User: Which surface of the protein ApaG does this nanobody cover?

Target: MQKTSIPDFQITAKVVYVPSESRPDEGYHFFAYKITITNTGSTPAQLMSRHWVITDALGKKEEVRGPGVVGLQPKIQPGQTFEYDSACPLTTSTGSMVGRYFFVGESGESFSVEVPEFYLIAPLALH

Starting nanobody: EVQLLESGGGLVQPGGSLRLSCAASGFTLLSTMMSWVRQAPGKGPEWVSGIYNIRGTPYYADSVKGRFTISRDNSKNTLYLQMNSLRAEDTAVYYCARGRLYAGSLTLDYRGQGTLVTVSS

Modelled complex:
Amino acid sequence: MQKTSIPDFQITAKVVYVPSESRPDEGYHFFAYKITITNTGSTPAQLMSRHWVITDALGKKEEVRGPGVVGLQPKIQPGQTFEYDSACPLTTSTGSMVGRYFFVGESGESFSVEVPEFYLIAPLALH
Amino acid sequence: EVQLLESGGGLVQPGGSLRLSCAASGFTLLSTMMSWVRQAPGKGPEWVSGIYNIRGTPYYADSVKGRFTISRDNSKNTLYLQMNSLRAEDTAVYYCARGRLYAGSLTLDYRGQGTLVTVSS
């Protein structure tokens, strides 16, 4: 008896503005972030590539595509969590990221998981 | 101005240990991700381990996980790689490398001249 597995992943992002790495007077705002990826499904999958759309406060969009994350293409087992840190400097004090991770499942099938938009906000921009 | 100087390589028997150091100058470690990359004879470069300096989070390739430990000493601007349970396949020239992180990309912009690790009986 053969059953198809349904890939299911939970992804969260936590953002920190880093004043010591920022130069607001020069239009350089440094945001660090942590992505947490949990396989809540029943089969393993390997993260192969990523796509980010980065939007600044002026509405300028930048797209980043690349293999893996931080040099890694982790195979994430059911119930396993993978985390990584990265950065997104902006020329405005606020902006956002929205993205997608592309996986290959155990049977070789390709699928993708959306990362809901999350915001990059410097503390002074909250006035 | 940016300089990275690796040291601590040598000849060691299988199962042995070595500690590599990378002295950095011309920049601070806080805003970068520092990595160890190795290149075995006749092979392409292989990323081994990295540490995200702002949060101190270490990352490891599967081939070294559990055996190698990356660390840093910010007061000395120095990166370390503690290598335990060494195997013959760990024989390589080890480079420390500086990188920038951007939206999940890691771009290595400087590396040192390397230090040779030979694991042989």
């Amino acid at each position: 008896m053969q059953k198809t597995s349904i890939p299911d992943f939970q992804i969260t992002a936590k953002v920190v503005y880093v004043p010591s790495e920022s130069r607001p007077d020069e239009g350089y705002h440094f945001f660090a972030y942590k992505i947490t990826i949990t396989n809540t499904g029943s089969t393993p999958a390997q993260l192969m590539s990523r796509h980010w759309v980065i939007t600044d406060a002026l509405g300028k969009k930048e797209e980043v595509r690349g293999p893996g994350v931080v040099g890694l293409q982790p195979k994430i087992q059911p119930g396993q969590t993978f985390e990584y840190d990265s950065a997104c400097p902006l020329t405005t004090s606020t902006g956002s990221m929205v993205g997608r991770y592309f996986f290959v499942g155990e049977s070789g099938e390709s699928f993708s998981v959306e990362v809901p938009e999350f915001y990059l906000i410097a503390p002074l921009a909250l006035h | 101005e940016v300089q990275l100087l690796e040291s601590g390589g040598g000849l060691v028997q299988p199962g042995g240990s070595l500690r590599l150091s990378c002295a950095a100058s011309g920049f601070t470690l806080l805003s970068t991700m520092m990595s160890w990359v190795r290149q075995a004879p006749g092979k392409g470069p292989e990323w081994v381990s990295g540490i995200y300096n702002i949060r101190g989070t270490p990352y490891y390739a599967d081939s070294v996980k559990g055996r190698f430990t990356i660390s840093r000493d910010n007061s000395k601007n120095t990166l370390y790689l503690q290598m335990n349970s060494l195997r013959a396949e760990d024989t390589a020239v080890y480079y420390c490398a500086r990188g920038r992180l951007y939206a999940g990309s890691l771009t290595l912009d400087y590396r040192g001249q390397g230090t040779l690790v030979t694991v042989s009986s």

Advisor: It covers mostly β-strands and adjoining loops. CDR1 lies by ApaG's helical Glu21, CDR2 around its Asp85, and CDR3 against its Arg50, Trp52 and Ser86 to Pro89. All structures and binding effects here are computed, and would need experiments to confirm them.

User: What does S31A/T57R do?

Advisor: Ser31 in CDR1 hydrogen-bonds to target Glu21, and Thr57 in CDR2 to target Asp85. The pair is predicted to stabilize the complex and becomes the working design. Ala31 rests against ApaG's Glu21 and Phe30, while Arg57 forms salt bridges with its Glu83 and Asp85. Charge pairing may help, though neither mutation is tested alone.

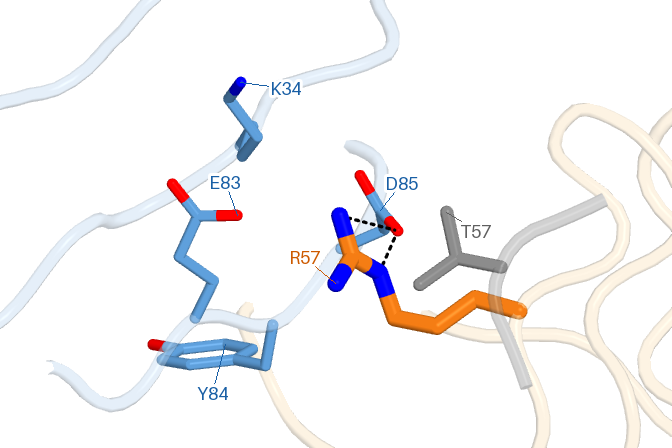
T57R, with the old side chain gray, the new one orange, and target Lys34, Glu83 and Asp85 blue. Here and below, any dashes link polar atoms that lie close in one sampled model; a bond that most other predictions lack is treated as absent in the text.

User: And L29F/L30G/A31S, in CDR1?

Advisor: Leu29 has no lasting contact, Leu30 touches target Glu21, and Ala31 touches target Glu21 and Phe30. This variant is predicted to destabilize the complex. Ser31 bonds to Glu21, but Phe29 and Gly30 hold nothing, and CDR2's salt bridges to ApaG's Asp85 disappear, perhaps because the nanobody shifts.

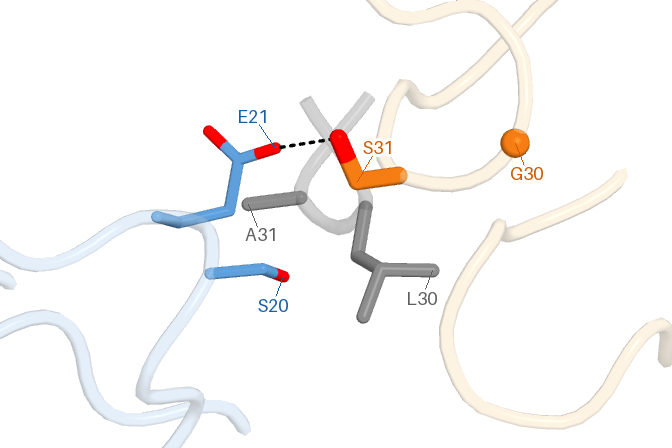
A31S and L30G near target Ser20 and Glu21, with the old binder overlaid on the new pose.

User: What about Y59V/L101I?

Advisor: Tyr59 in CDR2 lies against ApaG's Val70, Leu72 and Tyr84 and bonds to its Asp85 backbone. Leu101 in CDR3 touches its Val70 and Ser86. Strong destabilization is predicted. No reliable pose emerges, so contacts cannot say why.

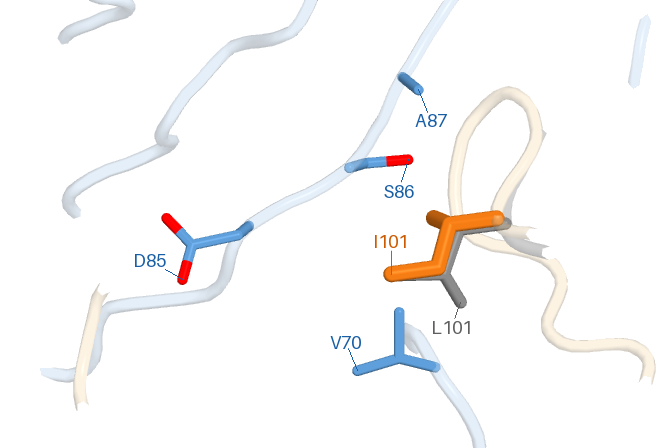
L101I beside target Val70 and Ser86.

User: How does I54V/Y59W fare?

Advisor: The nanobody's Ile54 touches target Phe30, and Tyr59 has the contacts just described. These mutations are predicted to destabilize the complex. Val54 has no steady partner, and Trp59 keeps only target Leu72, suggesting that the bigger ring cannot reproduce tyrosine's fit and hydrogen bond.

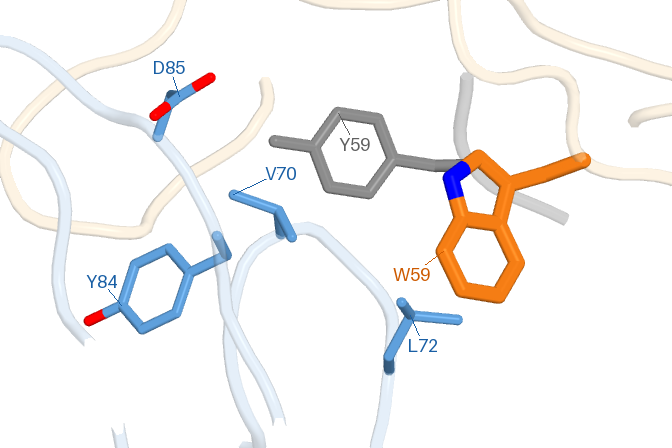
Y59W among target Val70, Leu72, Tyr84 and Asp85.

User: What happens with L29S/A31S/R55F?

Advisor: Leu29 is unengaged, Ala31 touches target Glu21 and Phe30, and Arg55 in CDR2 pairs with target Asp85 near the likewise positive Lys34. The variant is predicted to stabilize the complex and becomes the working design. Both serines bond to Glu21, and Phe55 covers ApaG's Val16, Ala32, Tyr33 and Asp85. Added bonds, nonpolar packing and less repulsion could all contribute.

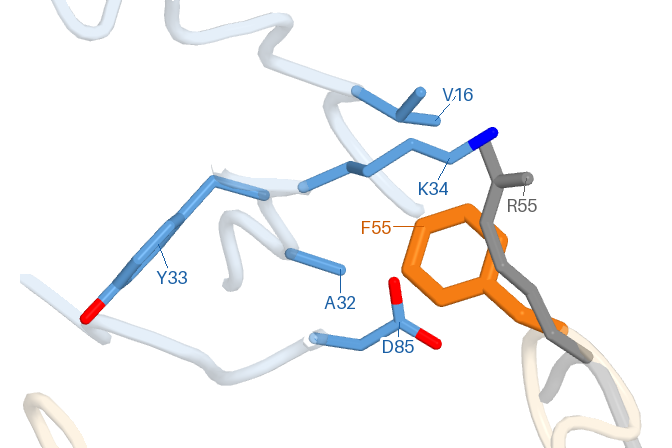
R55F with target Val16, Ala32, Lys34 and Asp85.

User: And S29H/G104L?

Advisor: Ser29 bonds to target Glu21, while the backbone of Gly104 in CDR3 bonds to target Arg50, Val70 and Ser86. The prediction is a strongly destabilized complex, without a dependable pose. Leucine may not fit where the backbone approaches so closely.

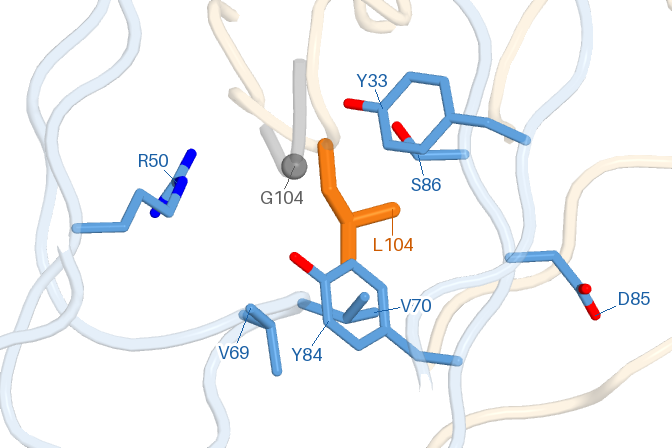
G104L amid target Tyr33, Arg50, Val70 and Ser86.

User: What does S31A/A103G do?

Advisor: Ser31 bonds to ApaG's Glu21 and touches its Phe30. Ala103 touches its Trp52 and Val64, with backbone bonds to its Arg50, Ser86 and Ala87. This pair is predicted to stabilize the complex and is carried forward. Ala31 keeps the packing, and Gly103 trades side-chain contacts for a backbone bond to Trp52, possibly letting CDR3 settle closer.

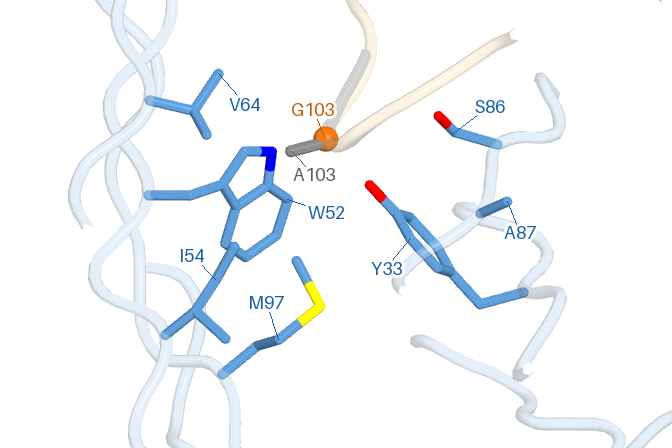
A103G near target Trp52, Val64 and Ala87.

User: How about A31S/R57T?

Advisor: Ala31 touches target Glu21 and Phe30, and Arg57 bridges target Glu83 and Asp85. Together the mutations are predicted to destabilize the complex greatly. Ser31 bonds to Glu21 and Thr57 to target Lys34. The salt bridges go, as does Tyr59's bond to the Asp85 backbone, so CDR2 may be loosening more broadly.

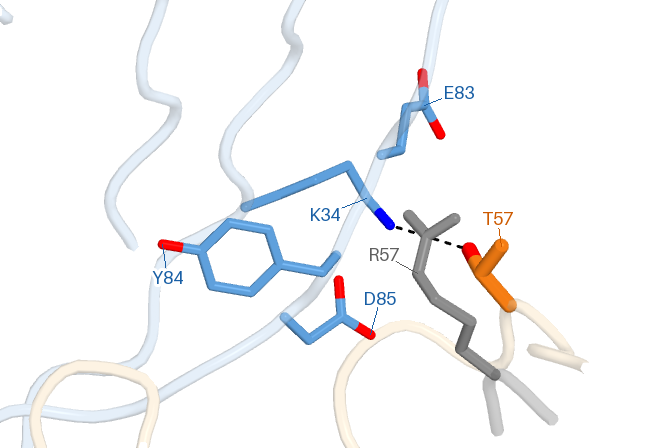
R57T beside target Lys34, Glu83 and Asp85.

User: And L30S/A31S/Y52D?

Advisor: Leu30's backbone and Ala31 meet target Glu21, while Tyr52 in CDR2 leans on target Asp85. Predicted stability is about unchanged, so the working design stays. CDR1 largely releases Glu21, and Asp52 puts a negative charge beside Asp85. The contacts do not explain this tolerance.

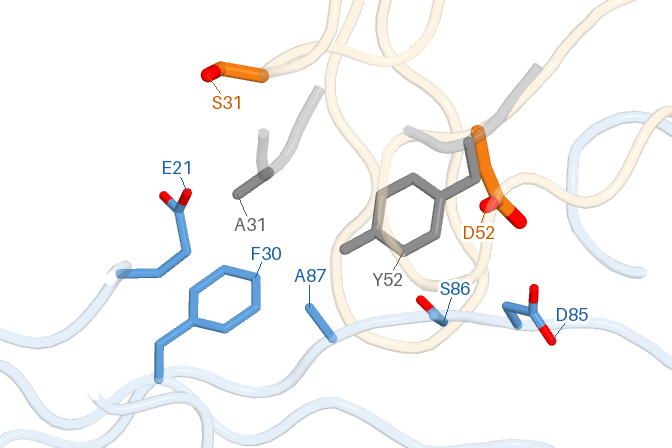
Y52D and A31S with target Glu21, Phe30 and Asp85.

User: What of F55R/G103A?

Advisor: Phe55 covers ApaG's Val16, Ala32, Lys34 and Asp85, and Gly103 makes only backbone bonds. Restoring the original residues is predicted to make little difference. Arg55 touches Asp85 near Lys34's like charge, while Ala103 regains target Trp52 and Val64. Neither phenylalanine nor glycine seems essential here.

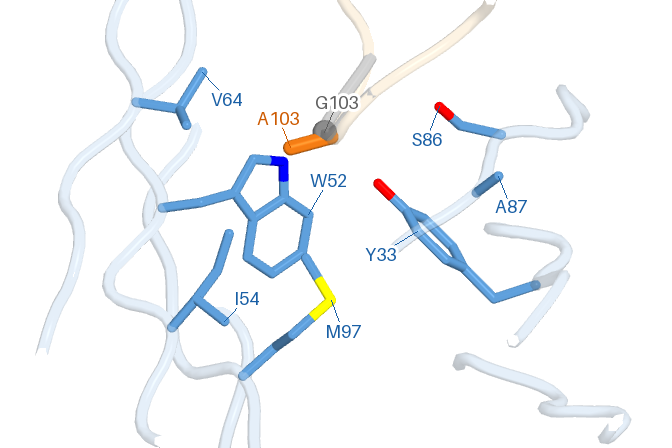
G103A near target Trp52 and Val64.

User: What does Y52I/L101A do?

Advisor: Tyr52 touches target Asp85, and Leu101 target Val70 and Ser86. This variant is predicted to destabilize the complex severely. Ile52 still reaches Asp85, but Ala101 swaps its packing for backbone bonds to target Ser86 and Ala87. Losing leucine's nonpolar bulk is a plausible cause, though not an isolated one.

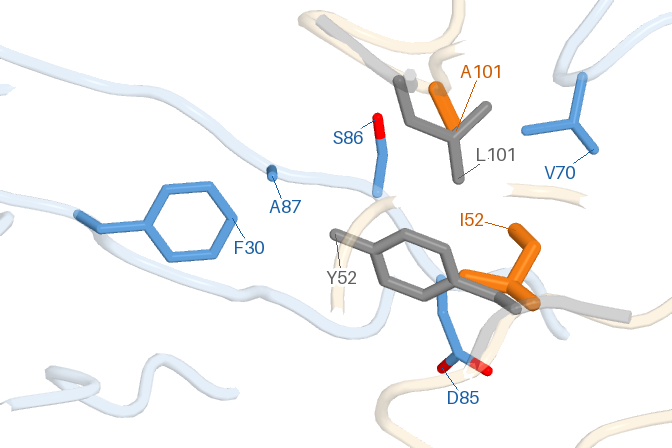
L101A and Y52I with target Val70, Asp85 and Ser86.

User: And S29N/A31R/R57H?

Advisor: Ser29 and Ala31 meet target Glu21, and Arg57 pairs with target Glu83 and Asp85. A large destabilization is predicted. Arg31 gains a salt bridge to Glu21 but approaches ApaG's Arg23, Asn29 disengages, and His57 only grazes the acids. Repulsion and lost pairing probably outweigh the gain.

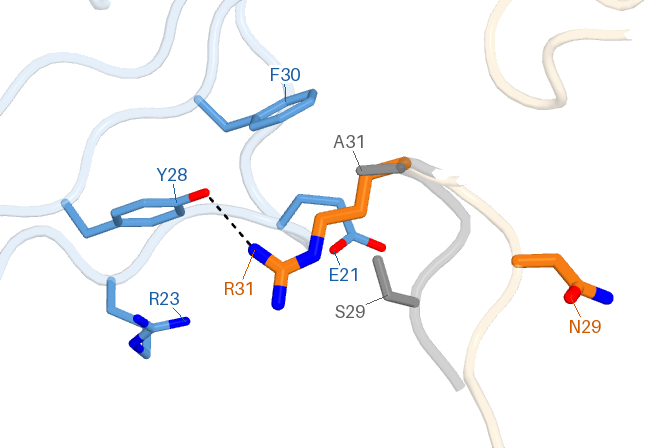
A31R and S29N near target Glu21, Arg23 and Tyr28.

User: How does Y52D/R57T fare?

Advisor: Both old residues touch ApaG's Asp85, and Arg57 also its Glu83. The complex is predicted to be about as stable as before. Asp52 sits by Asp85, Thr57 bonds to target Lys34 and Asp85, and Leu30 gains packing, which may compensate. The cost of losing Arg57 apparently depends on the accompanying mutations.

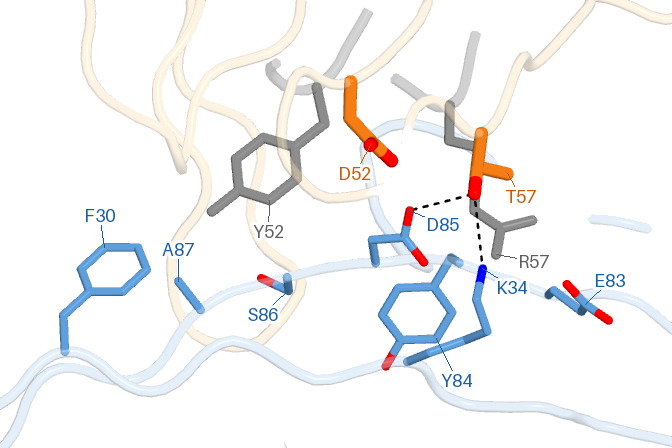
R57T and Y52D beside target Lys34, Glu83 and Asp85.

User: What about M33I/S105E?

Advisor: Met33 in CDR1 has no steady contact, and Ser105 in CDR3 bonds to target Arg50. Predicted stability hardly moves. Ile33 brushes target Val70, and Glu105 forms a salt bridge with Arg50, perhaps offset by Tyr102 losing its bond to target Glu62.

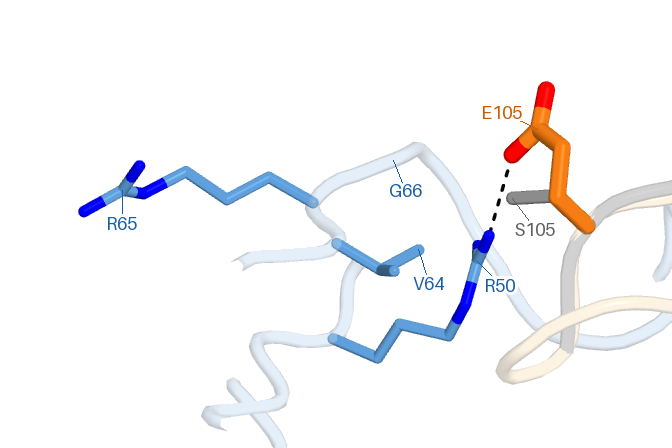
S105E beside target Arg50.

User: And S29Y/G103I?

Advisor: Ser29 bonds to target Glu21, and Gly103's backbone to target Arg50, Trp52, Ser86 and Ala87. The pair is predicted to destabilize the complex. Tyr29 makes no lasting contact. Ile103 packs widely, but neighboring Tyr102 loses ApaG's Val64 and Cys88, which suggests crowding.

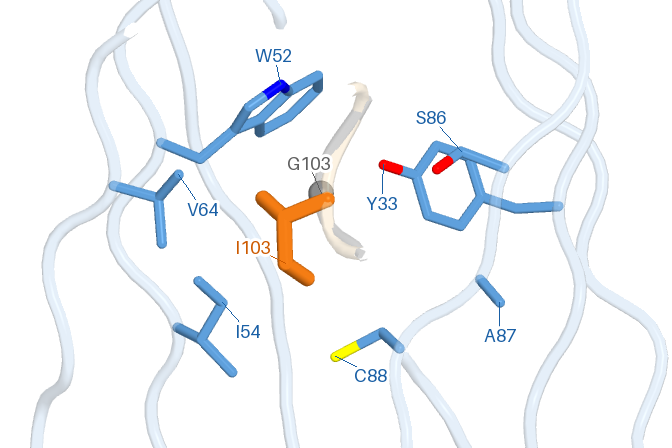
G103I among target Trp52, Ile54, Val64 and Cys88.

User: What happens with L101K/G104V?

Advisor: Leu101 touches ApaG's Val70 and Ser86, and Gly104's backbone bonds to both, plus its Tyr33 and Arg50. The mutations are predicted to destabilize the complex sharply. No trustworthy pose results, so a buried charge or a valine clash remains conjecture.

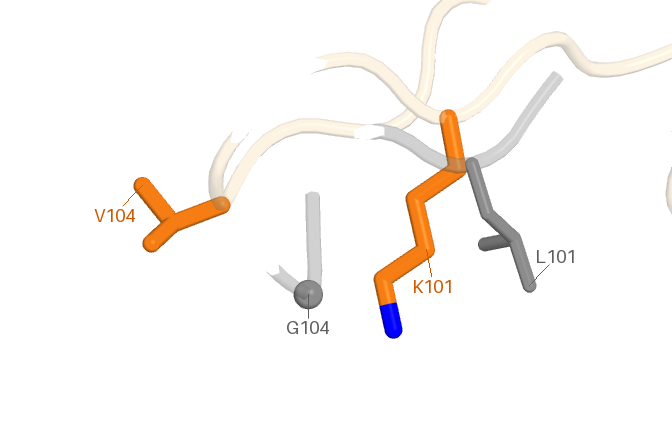
G104V and L101K, with the old binder overlaid on the new pose.

User: How about I54Y/Y102N?

Advisor: The nanobody's Ile54 skims target Val18, Phe30 and Ala32. Tyr102 lies across ApaG's Ile54, Val64, Cys88 and Pro89 and bonds to its Glu62. The complex is predicted to be heavily destabilized. Tyr54 settles against Val18 and Ala32, but Asn102 scarcely reaches the target, probably being too short.

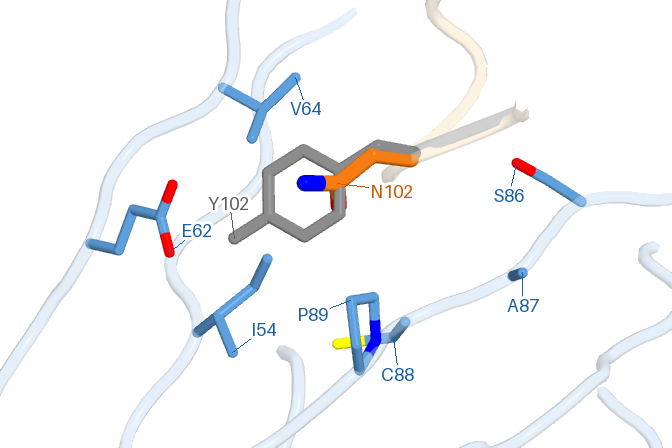
Y102N with target Glu62, Val64, Cys88 and Pro89.

User: And Y102R/G103A?

Advisor: Tyr102 covers that same patch, beside Gly103's backbone bonds. Essentially no change in stability is predicted. Arg102 forms a salt bridge with target Glu62 and touches target Pro89, while Ala103 meets target Val64. Charge pairing may substitute for the ring's packing.

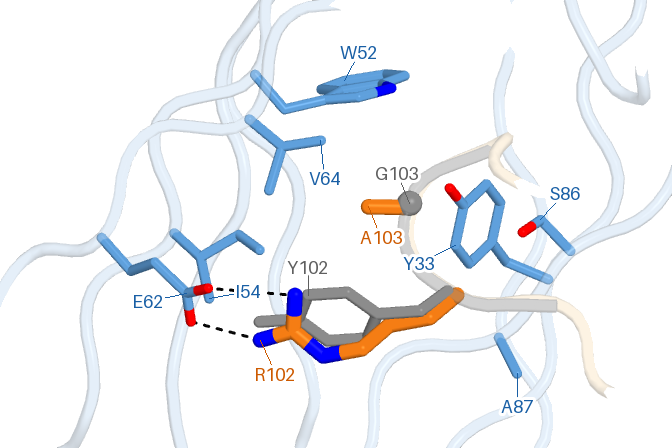
G103A and Y102R near target Trp52, Glu62 and Val64.

User: Which design comes out best, and what does ApaG want from a binder?

Advisor: The best carries L29S/S31A/R55F/T57R/A103G. It is predicted to stabilize the complex greatly relative to the start, with a confidently modelled interface.

Its sequence: EVQLLESGGGLVQPGGSLRLSCAASGFTSLATMMSWVRQAPGKGPEWVSGIYNIFGRPYYADSVKGRFTISRDNSKNTLYLQMNSLRAEDTAVYYCARGRLYGGSLTLDYRGQGTLVTVSS

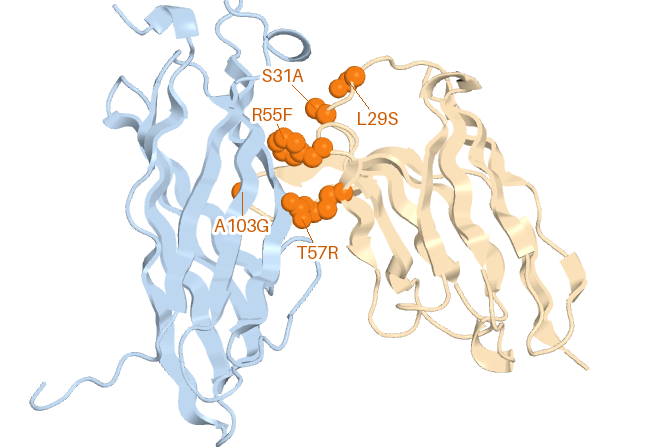
The final complex, with ApaG pale blue, the nanobody pale orange and mutated side chains as orange spheres.

Since the mutations come in groups, single-position preferences are inferences. In CDR3, the predictions favor a backbone bonded closely to ApaG's Arg50, Val70, Ser86 and Ala87, with glycine at 104, glycine or alanine at 103, and leucine at 101. Position 102 suits a long side chain that reaches target Glu62, either tyrosine or arginine.

In CDR2, they favor Tyr59 against target Val70, Leu72 and Tyr84. Arg57 by the target's acids and Phe55 on its nonpolar patch fit well, though both are replaceable in some combinations. In CDR1, small residues at 29 and 31 suit the area around target Glu21.

The predictions argue against bulk at 103 or 104, shortening 101 or 102, replacing Tyr59, and assuming that an extra salt bridge will stabilize the complex by itself.